Target, a pyridoxamine 5'-phosphate oxidase N-terminal domain-containing protein: MTVIPETHRDLLEKPSIWHVATVGPNGEPQVSPVWADYDGTHIRFPHKIGRQKWRNLNRNNQVALSATDPENPERYLEIRGALVEWETEGAVEFLDQMAKKYWGQDEFPREHVGRLEDRITAVVKAEYCTTMG

Starting binder, a 123-residue nanobody (VHH): EVQLVESGGGVVQPGGSLRLSCAASGFDIRYAGLYWYRQAAGIERELIASIINEKYINYVDSVKGRFTISRDNSENTMYLQMNSLRAEDTGLYYCAAMEFIESEDGSSLVNYWGQGTLVTVSS

The two are predicted to dock like this:
Amino acid sequence: MTVIPETHRDLLEKPSIWHVATVGPNGEPQVSPVWADYDGTHIRFPHKIGRQKWRNLNRNNQVALSATDPENPERYLEIRGALVEWETEGAVEFLDQMAKKYWGQDEFPREHVGRLEDRITAVVKAEYCTTMG
Amino acid sequence: EVQLVESGGGVVQPGGSLRLSCAASGFDIRYAGLYWYRQAAGIERELIASIINEKYINYVDSVKGRFTISRDNSENTMYLQMNSLRAEDTGLYYCAAMEFIESEDGSSLVNYWGQGTLVTVSS
Repeated sequence: MTVIPETHRDLLEKPSIWHVATVGPNGEPQVSPVWADYDGTHIRFPHKIGRQKWRNLNRNNQVALSATDPENPERYLEIRGALVEWETEGAVEFLDQMAKKYWGQDEFPREHVGRLEDRITAVVKAEYCTTMG
Repeated sequence: EVQLVESGGGVVQPGGSLRLSCAASGFDIRYAGLYWYRQAAGIERELIASIINEKYINYVDSVKGRFTISRDNSENTMYLQMNSLRAEDTGLYYCAAMEFIESEDGSSLVNYWGQGTLVTVSS
């Protein structure tokens, strides 16, 4: 059973910019943008081992995501939830999917992938949502 | 160094047309969201058109059907075709780009702005 309302699911299908909030080691918030996708059950965003969100989410798996509608900035979806998994298999393929969604390009630029073994995908379960618009 | 340079502004009569260009250097426009803004006197800068990819082209209601945003990736240039111009379209027109850059602290959105080109629609 999904908590994401039907009225705002399109924001997960569009190339919306999702601002993802995580909690640092001293309880401080950190927020920065990601690309994201939704498969009907989980939200996924690409990342790399060793970066800030990876460190924060391994310590405290609580996460929030928010995006405004690129066609209507007063319309938004906020999702609160938890990281449930890091996926290593298919992480570069997921990056290619995101490049297609966000840029219309078949592949993410290979010079920006970095080390293949560091690429991972965050898998998030939505637990609570708020909306406007 | 990233630069966006607008051109094509000028004075036109109501009902006329102009084509604005935004030449980008220092980054590849294929990997950025691209935007046109305008600023009329005494008003905050307003987003009027965006192109994120071929499927997501958006316009504010006041310009729909009259303005067309496009890009030429081989020339690294974005355009705004403005038709059926009205007096209320007068203002400074800015191009902007938003690049998605990964960093050690996560991902960042970096915004680049042009200097603006003046469009005057006078009767």

Numbering is sequential along each chain, with no antibody scheme. The target's site has a nonpolar stretch around Pro15, Ile17, Pro33, Val34 and Trp35, a helix and loop carrying Trp103 and Gln105, and a basic cluster of Lys48, Arg51 and Arg119. The binder's CDR1 meets target Trp103 and Gln105, CDR2 reaches from Trp103 to Pro15 and Glu71, and CDR3 runs across Pro33 to the arginines.

Every structure and outcome here comes from a computer's prediction of the interface, and none is measured. Each candidate is made from the running best, initially the starting binder.

G106H replaces binder Gly106 in CDR3, which only grazes target Ser32 and His47. In summary, the prediction is a neutral change, so the running best stays. The histidine rests against target Ser32, while binder Asp105 trades a backbone hydrogen bond to target Gln30 for a salt bridge with target Arg55. There seems to be room for a side chain here, with little net benefit.

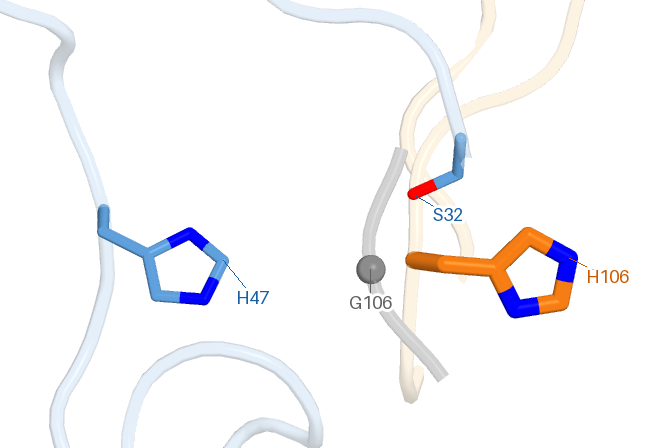
G106H beside target Ser32 and His47, with the old side chain in gray, the new one in orange and target residues in blue. Dashes in these pictures mark polar contacts in a single prediction; the discussion ignores those that don't recur across predictions.

N53D+L109F changes binder Asn53 in CDR2, which hydrogen-bonds to the backbone of target Lys101 and lies against target Trp103, and binder Leu109 in CDR3, which covers target Ile17 and Pro33. This variant is predicted to be the weaker binder, and it has no reliable pose. Aspartate lacks asparagine's hydrogen-bond donor and phenylalanine may be too bulky, so either edit could be responsible.

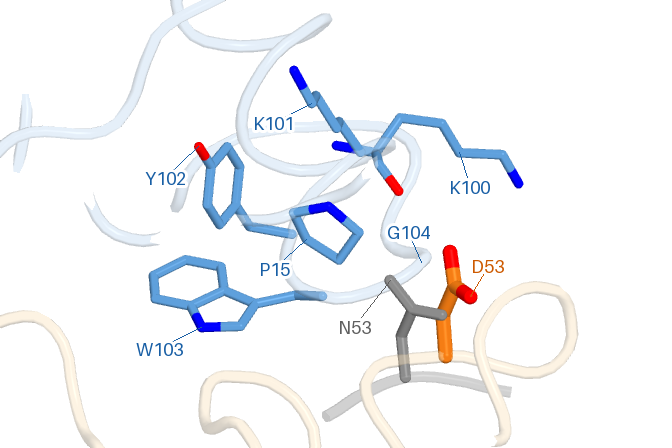
N53D with target Lys101, Tyr102 and Trp103.

K55G+S103D+D105G replaces binder Lys55 in CDR2, which has no steady partner, and two CDR3 residues: Ser103, which brushes target Arg51, and Asp105, whose backbone bonds to target Gln30. The computed binding verdict is unfavorable. The placement is too uncertain to read contacts from. Two new glycines might loosen the loops, but the effects cannot be separated.

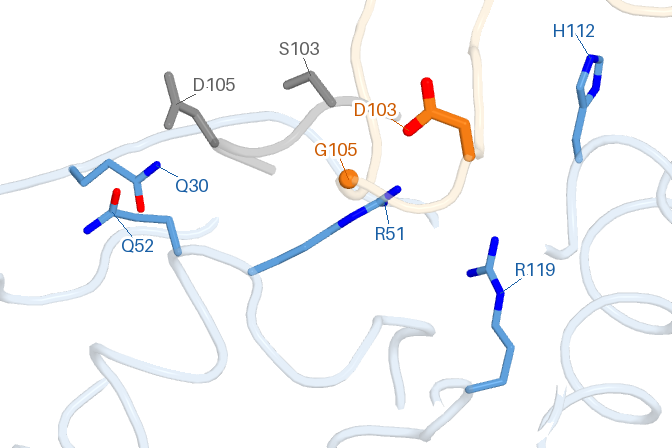
D105G and S103D laid onto the earlier design's pose, near target Gln30, Arg51 and His112.

N53Q alone lengthens binder Asn53, the partner of target Lys101 and Trp103. If it goes ahead, the running best is expected to remain the better binder. No dependable pose emerges. Glutamine keeps the amide but adds a methylene, which suggests that reach matters when bonding to this piece of target backbone.

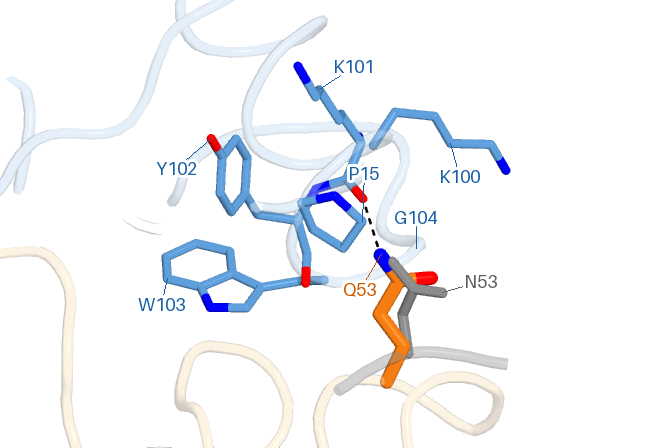
N53Q with target Lys101, Tyr102 and Trp103.

R30W swaps binder Arg30 in CDR1, which leans on target Gln105, for a large aromatic. The prediction amounts to a setback, with the binder's position left unresolved. A rigid indole may suit this polar neighbor less than a flexible, charged chain does.

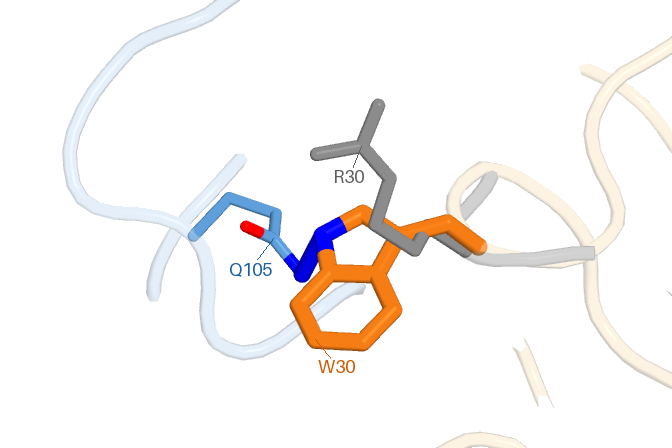
R30W beside target Gln105.

R30K+E102D+S108R revisits binder Arg30, beside target Gln105, and alters two CDR3 residues: Glu102, which forms salt bridges with target Arg51 and Arg119, and Ser108, which skims target Pro33. This variant is modelled as the stronger binder and becomes the running best.

Binder Lys30 and Arg108 touch what their predecessors did, while Asp102 keeps both bridges and adds contact with target Phe108. Binder Glu104 gains a salt bridge with target Lys48, and binder Asp105 loses its bond to target Gln30. The shorter acid may seat CDR3 more snugly against the basic cluster, though no single edit can take the credit.

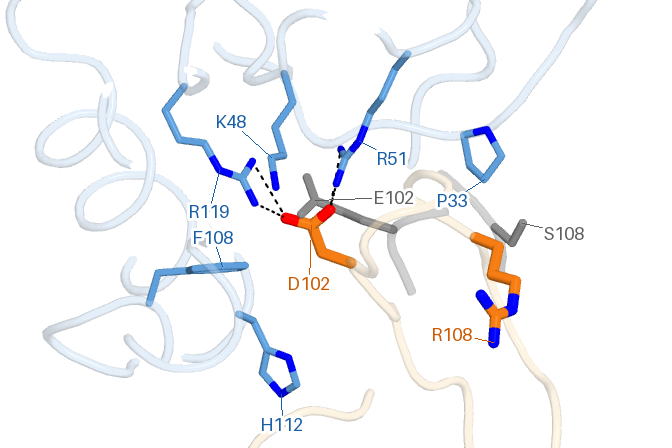
E102D and S108R with target Pro33, Lys48, Arg51, Phe108 and Arg119.

S103D now comes alone, at a binder serine whose backbone hydrogen-bonds to target Arg51. Looking at this edit, the predicted verdict is favorable, and it is carried forward. The aspartate keeps that bond and meets target His112, and binder Ser107 regains a hydrogen bond to the backbone of target Pro33. Extra negative charge probably suits these basic surroundings. The earlier loss with S103D may therefore have come from the glycines, although the background has changed too.

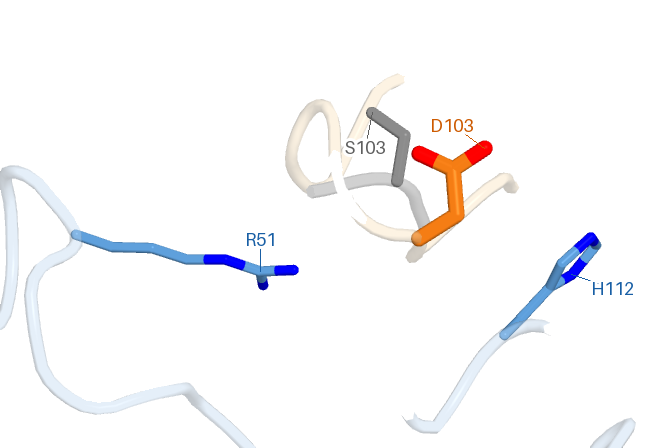
S103D with target Arg51 and His112.

D102W replaces binder Asp102, which bridges target Arg51 and Arg119 and touches target Phe108. If it goes ahead, the running best is predicted to be the better binder by far. The tryptophan lies against target Trp35, Trp103 and Phe108, but both salt bridges vanish, as does the contact between binder Asp103 and target His112. New aromatic packing apparently cannot repay the loss of an acid between two arginines.

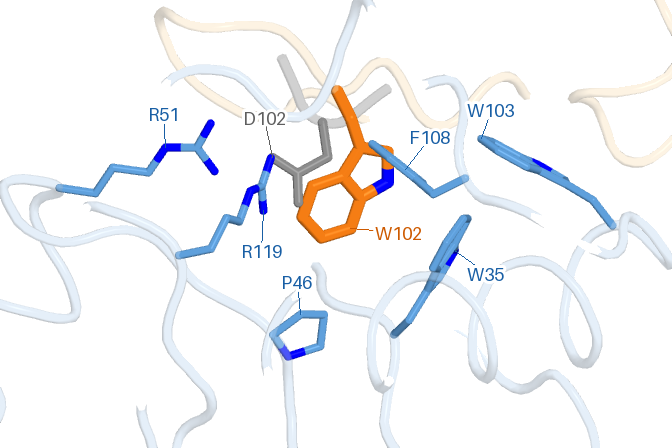
D102W among target Trp35, Arg51, Trp103, Phe108 and Arg119.

K30T+D103Y+S107Y changes three binder residues: Lys30, beside target Gln105; Asp103, at target Arg51 and His112; and Ser107, bonded to the backbone of target Pro33. In sum, it is a predicted setback.

Binder Thr30 and Tyr103 keep the old contacts. Binder Tyr107 instead lies on target Val34 and Trp35 and bonds to the backbone of target Pro46. Binder Met98 and Phe100 gain contact with target Ile17, and Phe100 adds a backbone bond to target Trp35. Against that, binder Tyr31 loses target Gln105 and binder Asp102 loses target Phe108. The contacts alone don't explain the result, but the lost charge or a shifted loop may outweigh the gains.

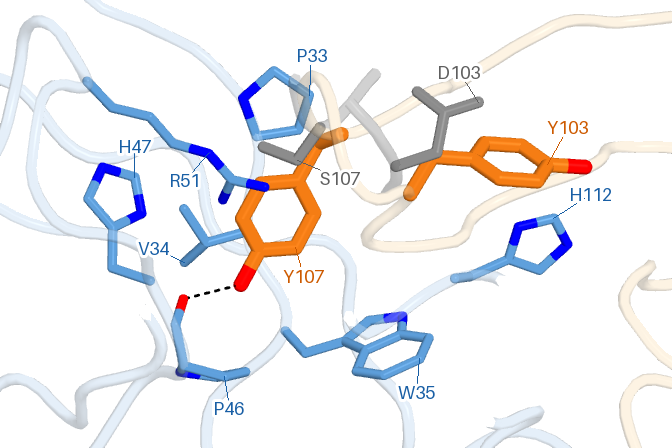
S107Y and D103Y with target Pro33, Val34, Trp35, Pro46, Arg51 and His112.

M98Q+E104D alters two CDR3 residues: Met98, in glancing contact with target Ile17, and Glu104, paired with target Lys48. The variant is computed to be the stronger binder, and both edits are kept. Binder Gln98 has no steady contact, Asp104 retains the salt bridge, and binder Ile52 now reaches target Pro70. A shorter acid may hold the same bridge with less flexibility to give up, but the glutamine could matter as well.

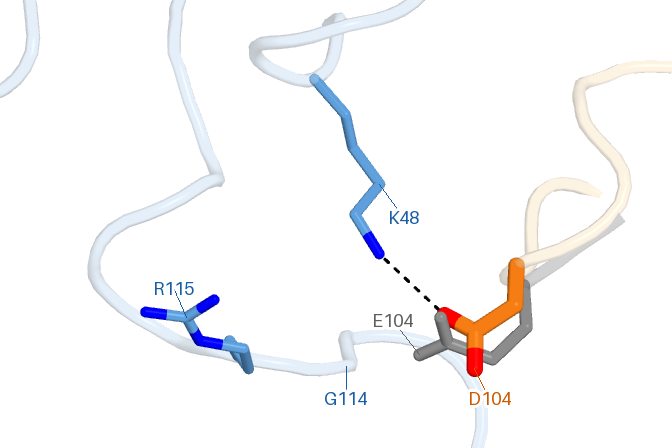
E104D with target Lys48, Gly114 and Arg115.

K30R+E54D+S107A restores the binder's arginine beside target Gln105, shortens Glu54 in CDR2, which has no lasting contact, and removes the Ser107 hydroxyl that bonds to target Pro33. The predicted verdict on binding is unfavorable. Binder Arg30 still meets target Gln105 and binder Asp54 stays unengaged. Binder Ala107 merely brushes target Pro33 and Arg51, and binder Ile52 loses target Pro70. The missing hydrogen bond is a plausible cause, though it is not isolated.

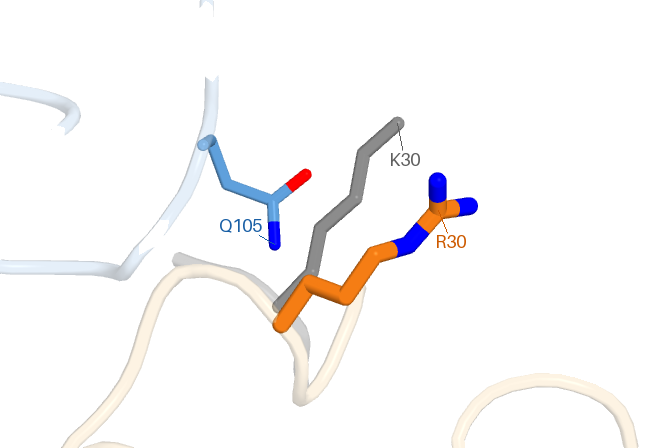
K30R beside target Gln105.

Y31L+I52V+L109F touches all three CDRs. Binder Tyr31 bonds through its backbone to target Trp103 and rests on that residue and target Pro109. Binder Ile52 covers target Pro15 and Pro70, and binder Leu109 covers target Ile17 and Pro33. If these edits go ahead, the running best is expected to bind far better than the candidate, which cannot be placed with confidence. All three new residues are nonpolar, so shape probably matters beyond greasiness.

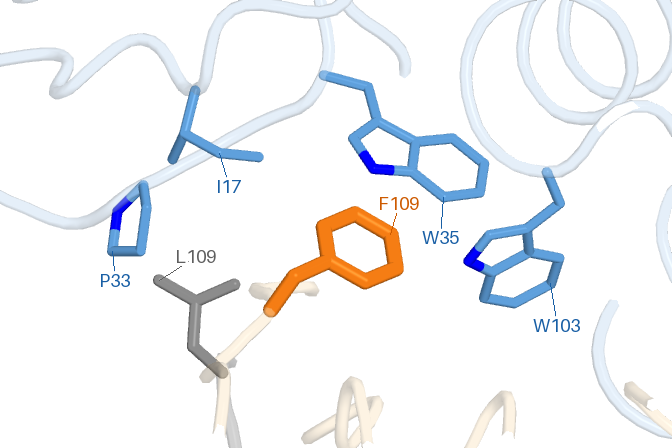
L109F with target Ile17, Pro33, Trp35 and Trp103.

F100E puts an acid in place of binder Phe100, the CDR3 ring lying over target Pro33, Val34 and Trp35. The summary here is a large predicted setback, without a trustworthy pose. The edit likely removes important packing and forces a charge onto a nonpolar surface, although acids suit positions just a little further along the loop.

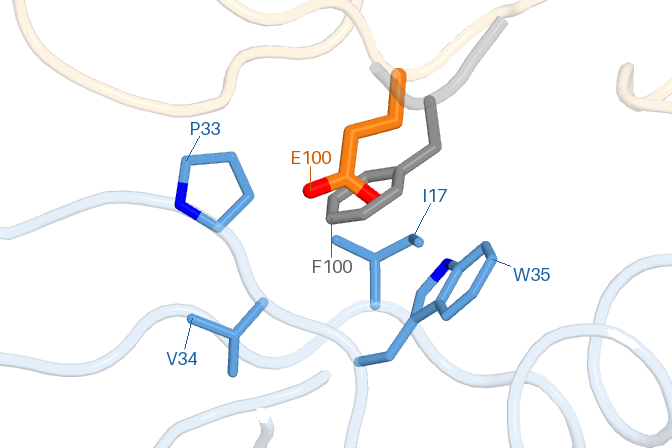
F100E laid onto the earlier design's pose, with target Ile17, Pro33, Val34 and Trp35.

A32L+F100W enlarges both binder Ala32 in CDR1, which scarcely reaches target Trp103, and binder Phe100 on the same nonpolar patch. This variant is predicted to be much the weaker binder, and its docking is uncertain. Crowding is a reasonable guess, from either position or both.

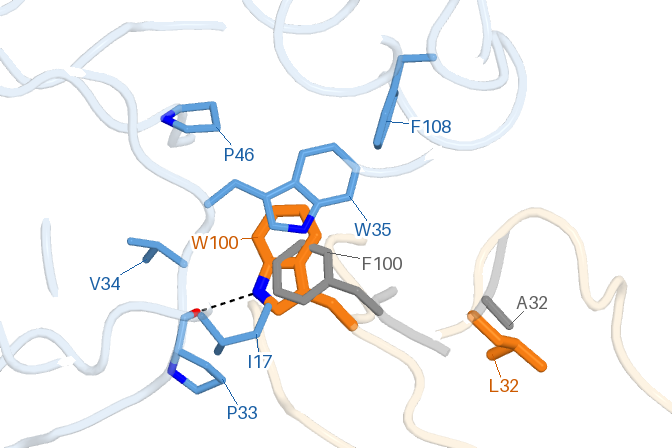
F100W and A32L with target Ile17, Pro33, Val34 and Trp35.

D28P+I29V+G33A changes binder Asp28, Ile29 and Gly33 in CDR1, none of which steadily touches the target. Looking at the three together, the computed verdict is favorable, and this becomes the running best. The new residues make no steady contact either, so contacts don't explain the gain. Proline and alanine restrict the backbone more than the residues they replace, and might help hold CDR1 in its binding shape.

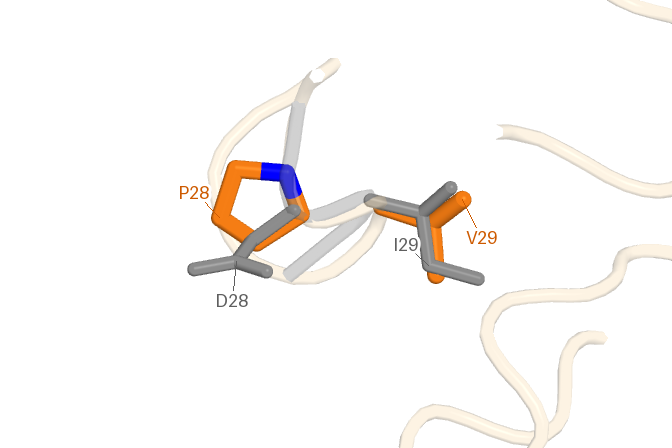
D28P and I29V, with no target residue close enough to be drawn.

K30R alone replaces binder Lys30 next to target Gln105. If it goes ahead, the running best is predicted to be roughly matched as a binder, so lysine stays. Arginine makes the same contact, and the two seem interchangeable. That suggests the earlier candidates containing this swap, in either direction, owe their outcomes to their other edits.

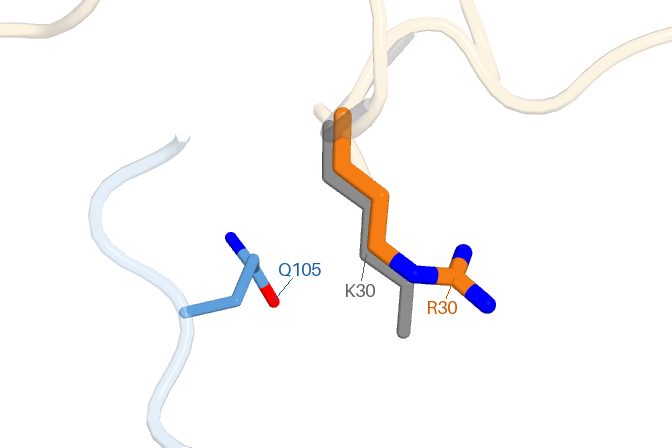
K30R with target Gln105.

K30Q+I52N+F100V changes binder Lys30 at target Gln105, binder Ile52 at target Pro15 and Pro70, and binder Phe100 over target Pro33 through Trp35. Overall, the prediction is a large setback, and no clear pose is found. A polar asparagine against two prolines and a small valine in place of a ring could each weaken nonpolar packing, but their shares are unknown.

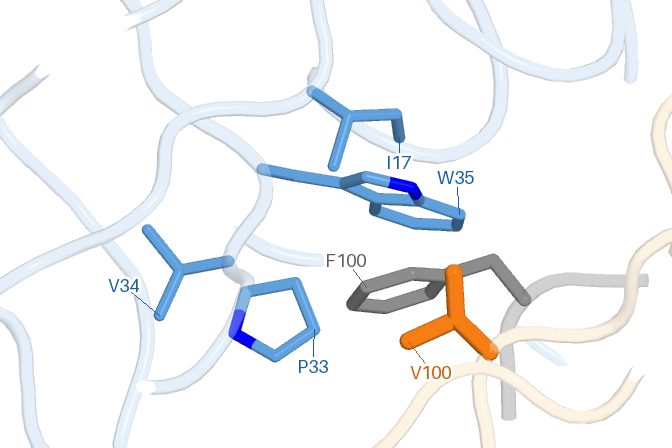
F100V with target Ile17, Pro33, Val34 and Trp35.

The overall best carries D28P+I29V+R30K+G33A+M98Q+E102D+S103D+E104D+S108R. It is predicted to bind far better than the start, and its interface is modelled with confidence.

Its sequence: EVQLVESGGGVVQPGGSLRLSCAASGFPVKYAALYWYRQAAGIERELIASIINEKYINYVDSVKGRFTISRDNSENTMYLQMNSLRAEDTGLYYCAAQEFIDDDDGSRLVNYWGQGTLVTVSS

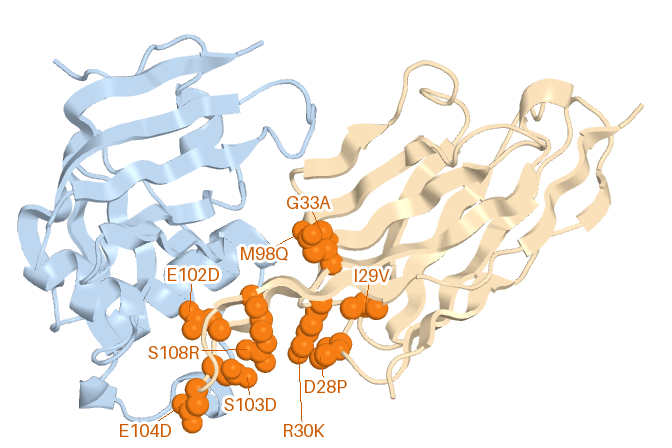
The whole final complex, with the target in pale blue, the binder in pale orange and side chains that differ from the start as orange spheres.

For this target, the predictions favor a CDR3 with an acidic stretch flanked by well-fitted nonpolar residues. Aspartates at binder positions 102 to 104 engage target Arg51, Arg119, His112 and Lys48, with the clearest single-edit evidence for acids at 102 and 103. Binder Phe100 and Leu109 cover the patch around target Pro33, and binder Ser107 offers its backbone a small hydrogen-bond donor.

In the other loops, they favor keeping binder Tyr31 against target Trp103, nonpolar Ile52 against the target's prolines, and the short amide of binder Asn53 at the backbone of target Lys101 and Tyr102. Binder position 30 takes lysine or arginine, and a more constrained CDR1 may help. Binder Tyr56 and Asn58 also sit in the interface, at target Glu71, but are untested.

The predictions argue against trading the binder's salt bridges at 102 for aromatic bulk, putting an acid at 100, lengthening Asn53 or placing tryptophan at 30. Resizing binder Phe100 or Leu109 and replacing Tyr31, Ile52 or Ser107 also look risky, although that evidence comes only from combined edits.